User: The target is a bacterial cyclase: MYRIIVTAEVEDAKKWEKGFRTHGDLFRDQTITALHFTVTKQNEACLYIECDDADTYFKLMDSDATAKAMKFDGVKRETVKIYQLDKVFDL

The starting binder is a nanobody, numbered sequentially along its chain: EVQLVESGGGLVQAGGSLGLSCSASGLAFSSFSWGWYRQAPGKQREFVARIDILGNTDYADTVKGRFTISRDNAKNTVYLQMNSLKPEDTAVYYCSSILWGDPLYWGQGTLVTVSS

The predicted pose of the binder on its target:
């Protein structure tokens, strides 16, 4: 189980979400098993992602299919940040 | 502001070795794949090596076995170790941040000259 945060600015929040929700097959190929997200009125997207295979996830992040999906959704490439959560604070 | 600064270029004899580094600032270094590209005079810029977020590497066929890319996320630095250098390796070498398989930002380049 790998946990990943992705943040980015998008061109338009409503258009982004409409396109984003069409990529279910791509996300399953990326081994995503859970995906929670928000997008703000300031066109900021934040995703929490769980995946089974981080190696496949990151290989597919560099794929043409991922690039086309992100471009279709209007993601601003220069703003993307990706964090793999690797630390635990036990309560 | 994003800055990528290559260093380590110079003149080296064929068969020799040279280590390049690229220091990055103004971006979340660990969020990108990183690559080295090169451009010889009168030619198009060509792919040399790439390293992804997990450390997996890919190389152009012309450099496999001779060049090694690595990254140090703590230092925001990507490296290219070049061994068994040939005159045809002479070029300006550029580092680049890579997102979705394509370069996003480029450094200014560092010149490597391999003499016979």
């Amino acid at each position: 189980m790998y946990r990943i945060i992705v943040t980015a600015e998008v061109e338009d929040a409503k258009k982004w979400e409409k396109g984003f929700r069409t990529h279910g097959d791509l996300f399953r190929d990326q081994t995503i098993t859970a995906l929670h997200f928000t997008v703000t009125k300031q066109n900021e997207a934040c995703l929490y992602i769980e995946c089974d295979d981080a190696d496949t996830y990151f290989k597919l992040m560099d794929s043409d299919a991922t690039a086309k999906a992100m471009k279709f959704d209007g993601v601003k490439r220069e703003t993307v940040k990706i964090y793999q959560l690797d630390k635990v604070f036990d309560l | 502001e994003v800055q990528l600064v290559e260093s380590g270029g110079g003149l080296v004899q064929a068969g020799g070795s040279l280590g390049l580094s690229c220091s990055a600032s103004g971006l979340a270094f660990s969020s990108f794949s990183w690559g080295w590209y090169r451009q010889a005079p009168g030619k198009q810029r060509e792919f040399v090596a790439r390293i992804d977020i997990l450390g997996n590497t890919d190389y152009a066929d012309t450099v496999k076995g001779r060049f090694t890319i690595s990254r140090d996320n703590a230092k925001n630095t990507v490296y290219l170790q070049m061994n068994s250098l040939k005159p045809e390796d002479t070029a300006v070498y550029y580092c680049s941040s890579i997102l979705w398989g394509d370069p996003l930002y480029w450094g200014q380049g560092t010149l490597v000259t391999v003499s016979s």

All structures and substitution effects here are inferred from computational predictions, not measured.

Do the binder substitutions N56R in CDR2 and W100F and Y105F in CDR3 compromise recognition of the target?

Expert: No, predicted recognition is essentially unaffected, so the starting design remains the template, the best design so far. In it, N56 hydrogen-bonds to target D55, W100 nestles among target residues including M61, M70 and V80, and Y105 grazes target E78. The variant has no reliable pose, so its contacts are unknown.

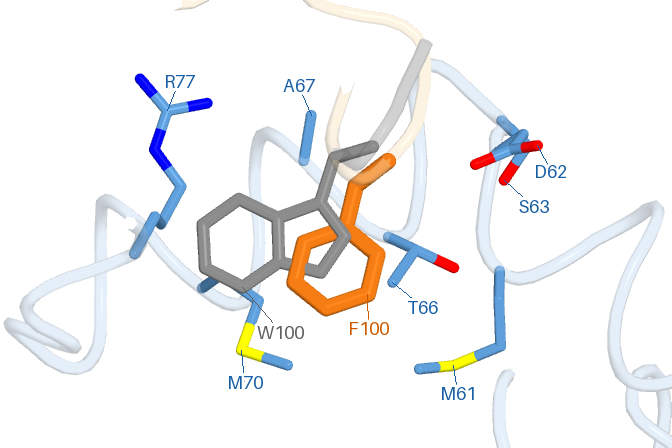
W100F near target M61, M70 and R77, with the old side chain gray, the new one orange and target residues blue. These views use one predicted model apiece and draw its polar contacts as dashes; some don't hold up in repeat predictions, and the text doesn't count them.

User: Summarise the binding consequence of L104Y and Y105E in CDR3.

Expert: Reduced binding is predicted, and the template stays. L104 rests against target R77 and E78. The new arrangement is uncertain, but a glutamate at binder position 105 could be repelled by target E78.

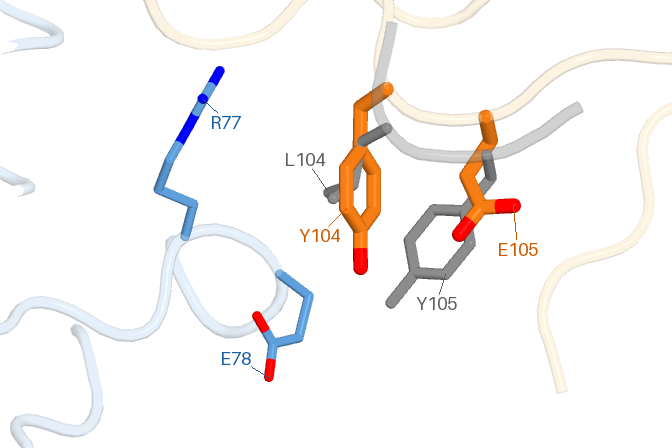
L104Y and Y105E beside target R77 and E78.

User: What is the expected affinity change for I98S, W100F and Y105F in CDR3?

Expert: An increase is expected, making this the template. S98 gives up isoleucine's faint contact with target D62. F100 keeps a ring against the hydrophobic target residues M61, M70 and V80, while F105 and binder F32 now pack against target E78. The first trial shares both phenylalanine substitutions without a gain, hinting that I98S helps, though that trial also includes N56R.

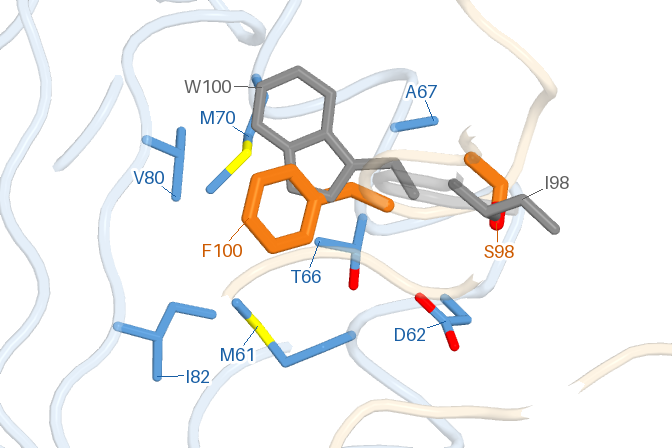
W100F and I98S with target M61, D62, M70 and V80.

User: After S31I in CDR1 and F105Y in CDR3, does the binder attach better?

Expert: No, it is predicted to attach far less well, and neither is kept. S31 hydrogen-bonds to the backbone of target I82, in a strand, which an isoleucine side chain cannot do. That may matter more than restoring tyrosine beside target E78, but no dependable pose confirms it.

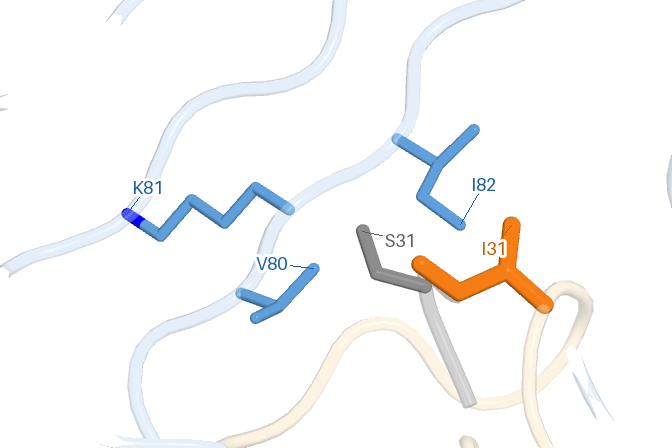
S31I beside target V80, K81 and I82.

User: Would L54W in CDR2, with L99E and F100K in CDR3, be a gain or a loss?

Expert: A large predicted loss, so the template stands. L54 lies against target A54, D55 and F58, while L99 and F100 cover the patch around target V80. The variant cannot be placed confidently, but two charges would plausibly suit that greasy surface poorly.

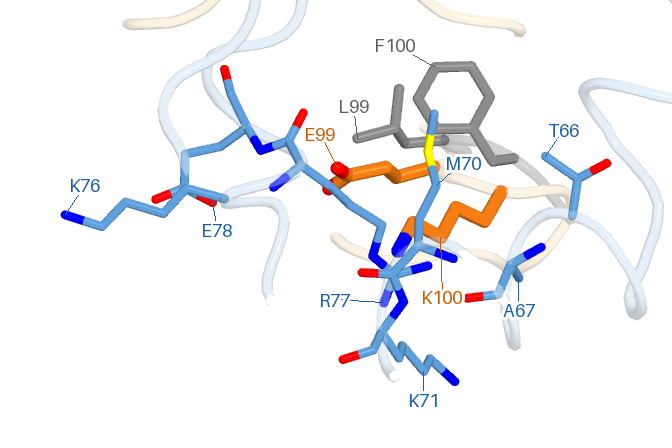
F100K and L99E laid onto the template's pose, near target A67, M70 and R77.

User: Do I53S in CDR2 and L104E in CDR3 compromise recognition?

Expert: Yes, predicted recognition is severely compromised, and both are dropped. I53 leans on target F58, and L104 on target R77. Serine probably sacrifices hydrophobic contact with the ring, and glutamate may be repelled by nearby target E78, though the new contacts are unresolved.

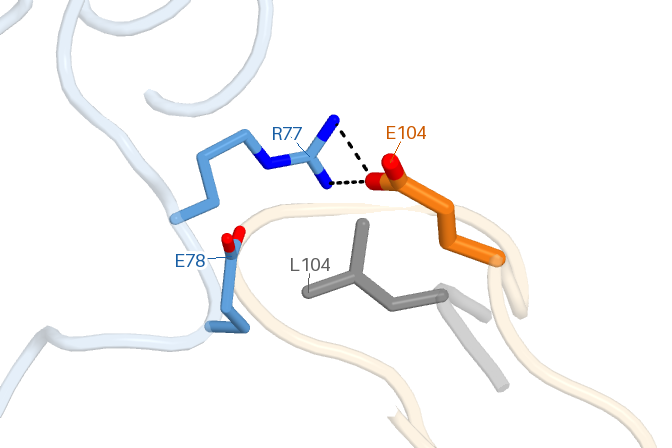
L104E near target R77 and E78.

User: Summarise the binding consequence of L54V in CDR2 with L99D and G101L in CDR3.

Expert: Greatly reduced binding is predicted, leaving the template unchanged. With no trustworthy pose, each is a suspect. Valine may fall short of target F58, aspartate brings charge toward target V80, and replacing glycine could disturb its backbone hydrogen bond with target D62.

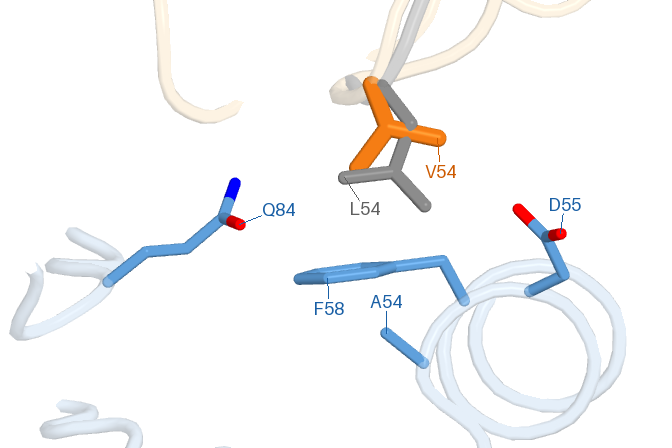
L54V laid onto the template's pose, near target A54, D55 and F58.

User: What affinity change is expected from L99F and L104G in CDR3?

Expert: A predicted increase, and this becomes the template. Where L99 meets target V80, F99 reaches target M61 and I82, both suitable nonpolar partners for a ring. G104 only brushes target R77, so leucine's packing there seems dispensable. Their separate contributions are unknown.

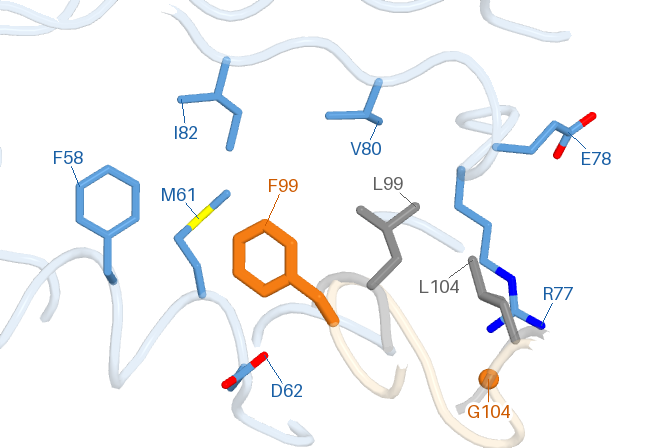
L99F and L104G with target M61, R77, V80 and I82.

User: With S31F, I53M and F99W, one in each CDR, does the binder attach better?

Expert: No, modelled attachment is much weaker, and the template holds. S31F removes the hydroxyl that bonds to target I82. The other two alter side chains already fitted against target F58, M61 and I82. Crowding is plausible, although no clear pose emerges.

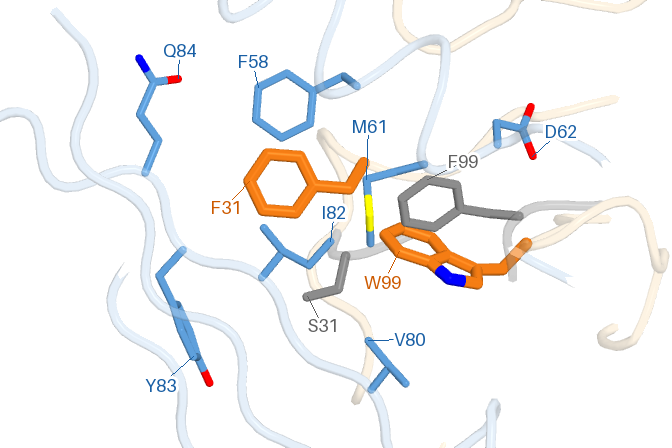
F99W and S31F near target F58, M61 and I82.

User: Would F32L, L54F and F99Q, again one per CDR, be a gain or a loss?

Expert: A large computed loss, so none carries forward. The variant's placement is uncertain, but it removes the F32 ring from target R77 and E78, adds bulk near target F58, and offers polar glutamine to target M61 and I82. Any of these could contribute.

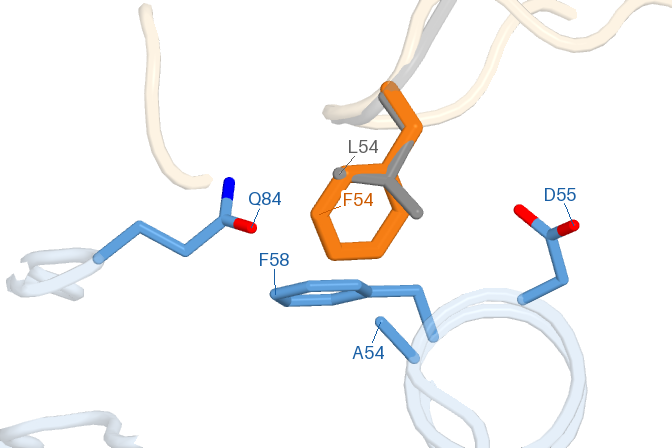
L54F laid onto the template's pose, beside target A54, D55 and F58.

User: Do F32Y in CDR1 and D52Y in CDR2 compromise recognition?

Expert: Yes, predicted recognition falls sharply, and the template stays. F32 sits against target R77 and E78, while D52 skims target D62. The added hydroxyl at 32 or ring at 52 may lack room, but without a reliable pose the contacts do not explain so large a drop.

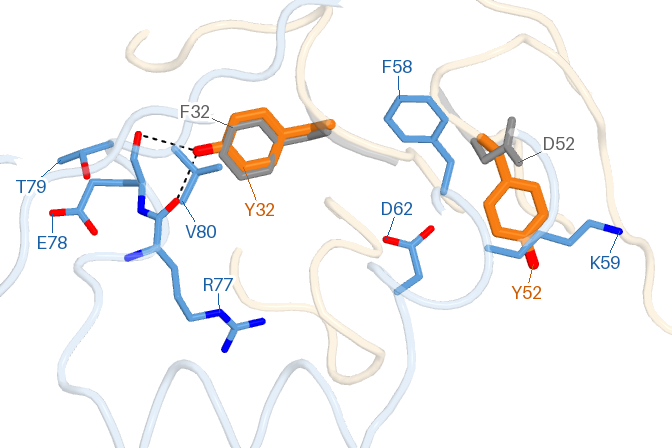
F32Y and D52Y with target D62, R77 and E78.

User: Summarise the binding consequence of I53V and N56R in CDR2.

Expert: Predicted binding is about unaltered, so the template is retained. Valine preserves isoleucine's contact with target F58. R56 replaces asparagine's hydrogen bond to target D55 with a salt bridge, packing and a bond to its backbone, while binder L54 loses touch with target A54. Richer contacts bring no evident net benefit here.

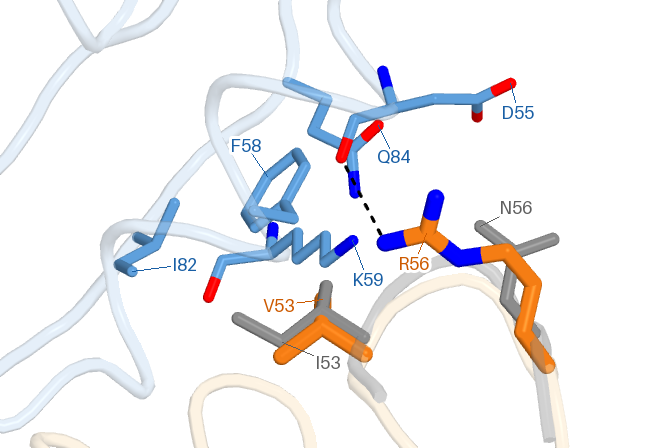
N56R and I53V beside target D55 and F58.

User: What is the expected affinity change for G26P in CDR1 with F100L and G101S in CDR3?

Expert: A steep decrease is expected, and all are discarded. F100 lies among target M61, M70, V80 and I82, a space leucine may fill less well. The glycines scarcely reach the target, so replacing them might instead distort the loops. The variant's geometry is unresolved.

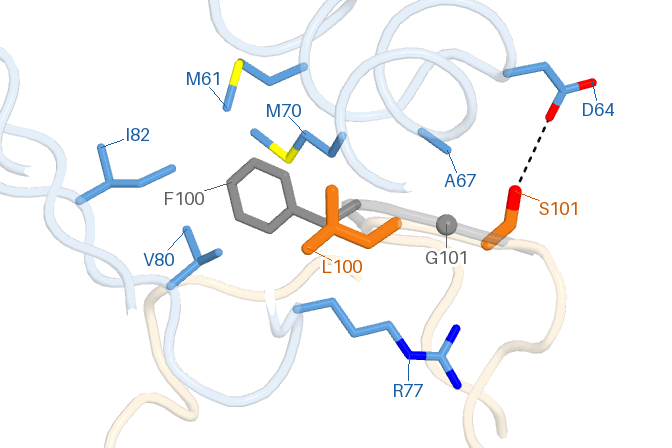
F100L and G101S near target M61, A67, M70 and V80.

User: After N56R in CDR2 with F99L and P103D in CDR3, does the binder attach better?

Expert: Yes, it is predicted to attach better and becomes the template. Whereas P103 hardly reaches target R77, D103 forms salt bridges with target K71 and R77. R56 again pairs with target D55. L99 covers target M70 and V80, while F100 leaves target M61 and M70 and gains a backbone hydrogen bond to target R77. Charge pairing at 103 is an attractive explanation, since earlier variants with N56R are neutral, but no trial isolates it.

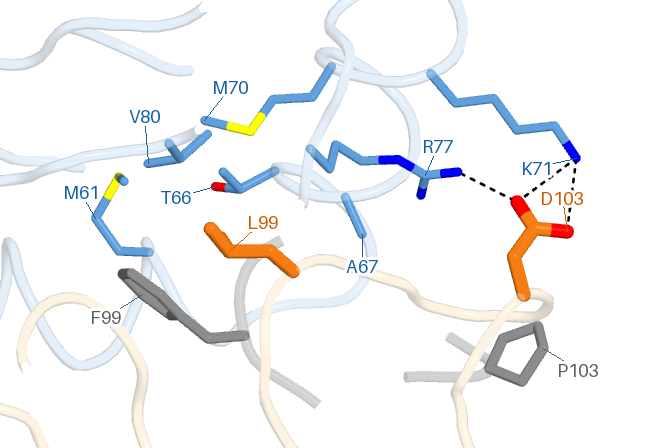
F99L and P103D with target M70, K71, R77 and V80.

User: Would G26L in CDR1 and S98Y in CDR3 be a gain or a loss?

Expert: A heavy predicted loss, and neither is adopted. S98 tucks against target D62, and G26 is at the fringe of target E78. Larger side chains may crowd these spots or reshape the loops, though there is no firm pose to check.

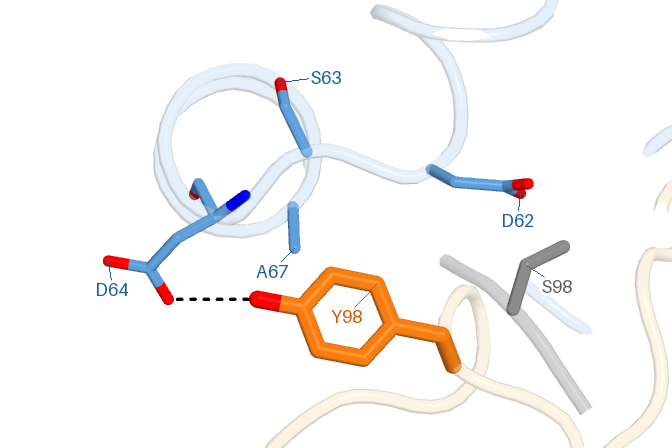
S98Y near target D62, S63 and A67.

User: Do R50W in CDR2 and S98M and L99D in CDR3 compromise recognition?

Expert: Yes, modelled recognition is far poorer, so the template stands. R50 lightly touches target D62, where S98 also sits. The new contacts are unknown, but methionine may be too large there, and aspartate seems ill suited to target M70 and V80. Every variant with a charged or strongly polar residue at 99 fares badly, always alongside other substitutions.

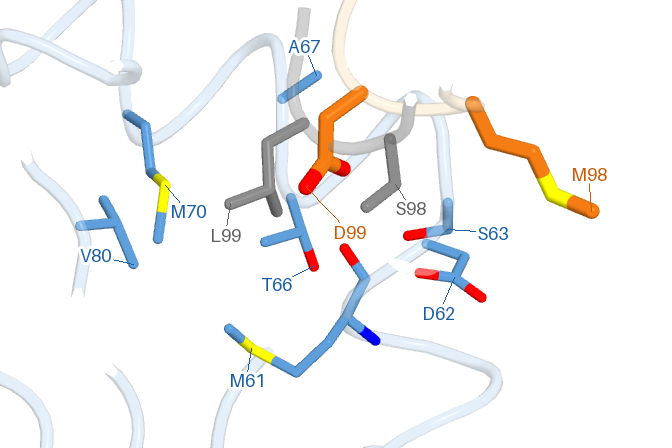
L99D and S98M laid onto the template's pose, near target D62, M70 and V80.

User: Summarise the binding consequence of L27A and F32V in CDR1 with D103E in CDR3.

Expert: Much weaker binding is predicted, and the template is unchanged. L27 only grazes target E78, but F32V removes a ring from target R77 and E78. Glutamate keeps the charge at 103, yet its extra length could misalign the salt bridges to target K71 and R77. No reliable pose separates these possibilities.

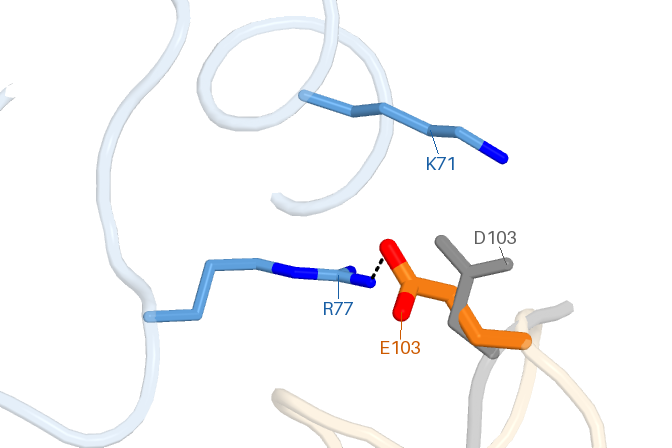
D103E beside target K71 and R77.

User: What affinity change is expected from A28V and S31Y in CDR1?

Expert: A large predicted decrease, so both are set aside. A28 and S31 lie against target K81, and S31 bonds to the backbone of target I82. The new pose is uncertain, but all variants with a bulky residue at 31 do poorly, suggesting a close fit along this strand.

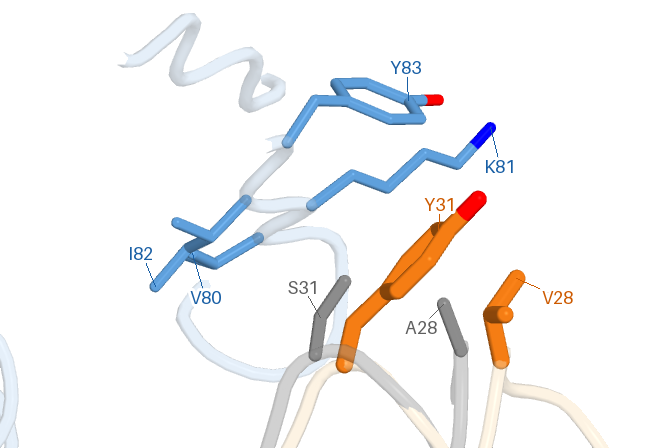
S31Y and A28V near target K81 and I82.

User: Which design is best overall, and what does this target want from a binder?

Expert: The best carries N56R, I98S, W100F, P103D, L104G and Y105F, with L99 restored: EVQLVESGGGLVQAGGSLGLSCSASGLAFSSFSWGWYRQAPGKQREFVARIDILGRTDYADTVKGRFTISRDNAKNTVYLQMNSLKPEDTAVYYCSSSLFGDDGFWGQGTLVTVSS

It is predicted to bind far better than the start, with moderate confidence in its modelled interface.

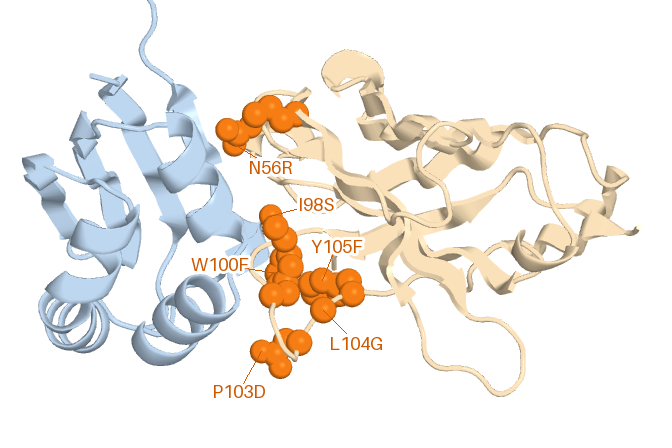
The final complex, with the target pale blue, the binder pale orange and side chains that differ from the start as orange spheres.

In CDR1, the predictions favor small A28 and S31 along target K81 and I82, F32 against target R77 and E78, and S33 hydrogen-bonded to target D62. In CDR2, they favor aliphatic side chains at 53 and 54 over target F58, with asparagine or arginine at 56 facing target D55. In CDR3, they favor a small serine at 98, leucine or phenylalanine at 99 on the hydrophobic patch, an aromatic ring at 100, and aspartate at 103 pairing with target K71 and R77.

They disfavor bulk at binder positions 31 and 98, charged or strongly polar residues at 99, and replacing F32. Because every trial combines substitutions, these preferences are inferences from recurring patterns.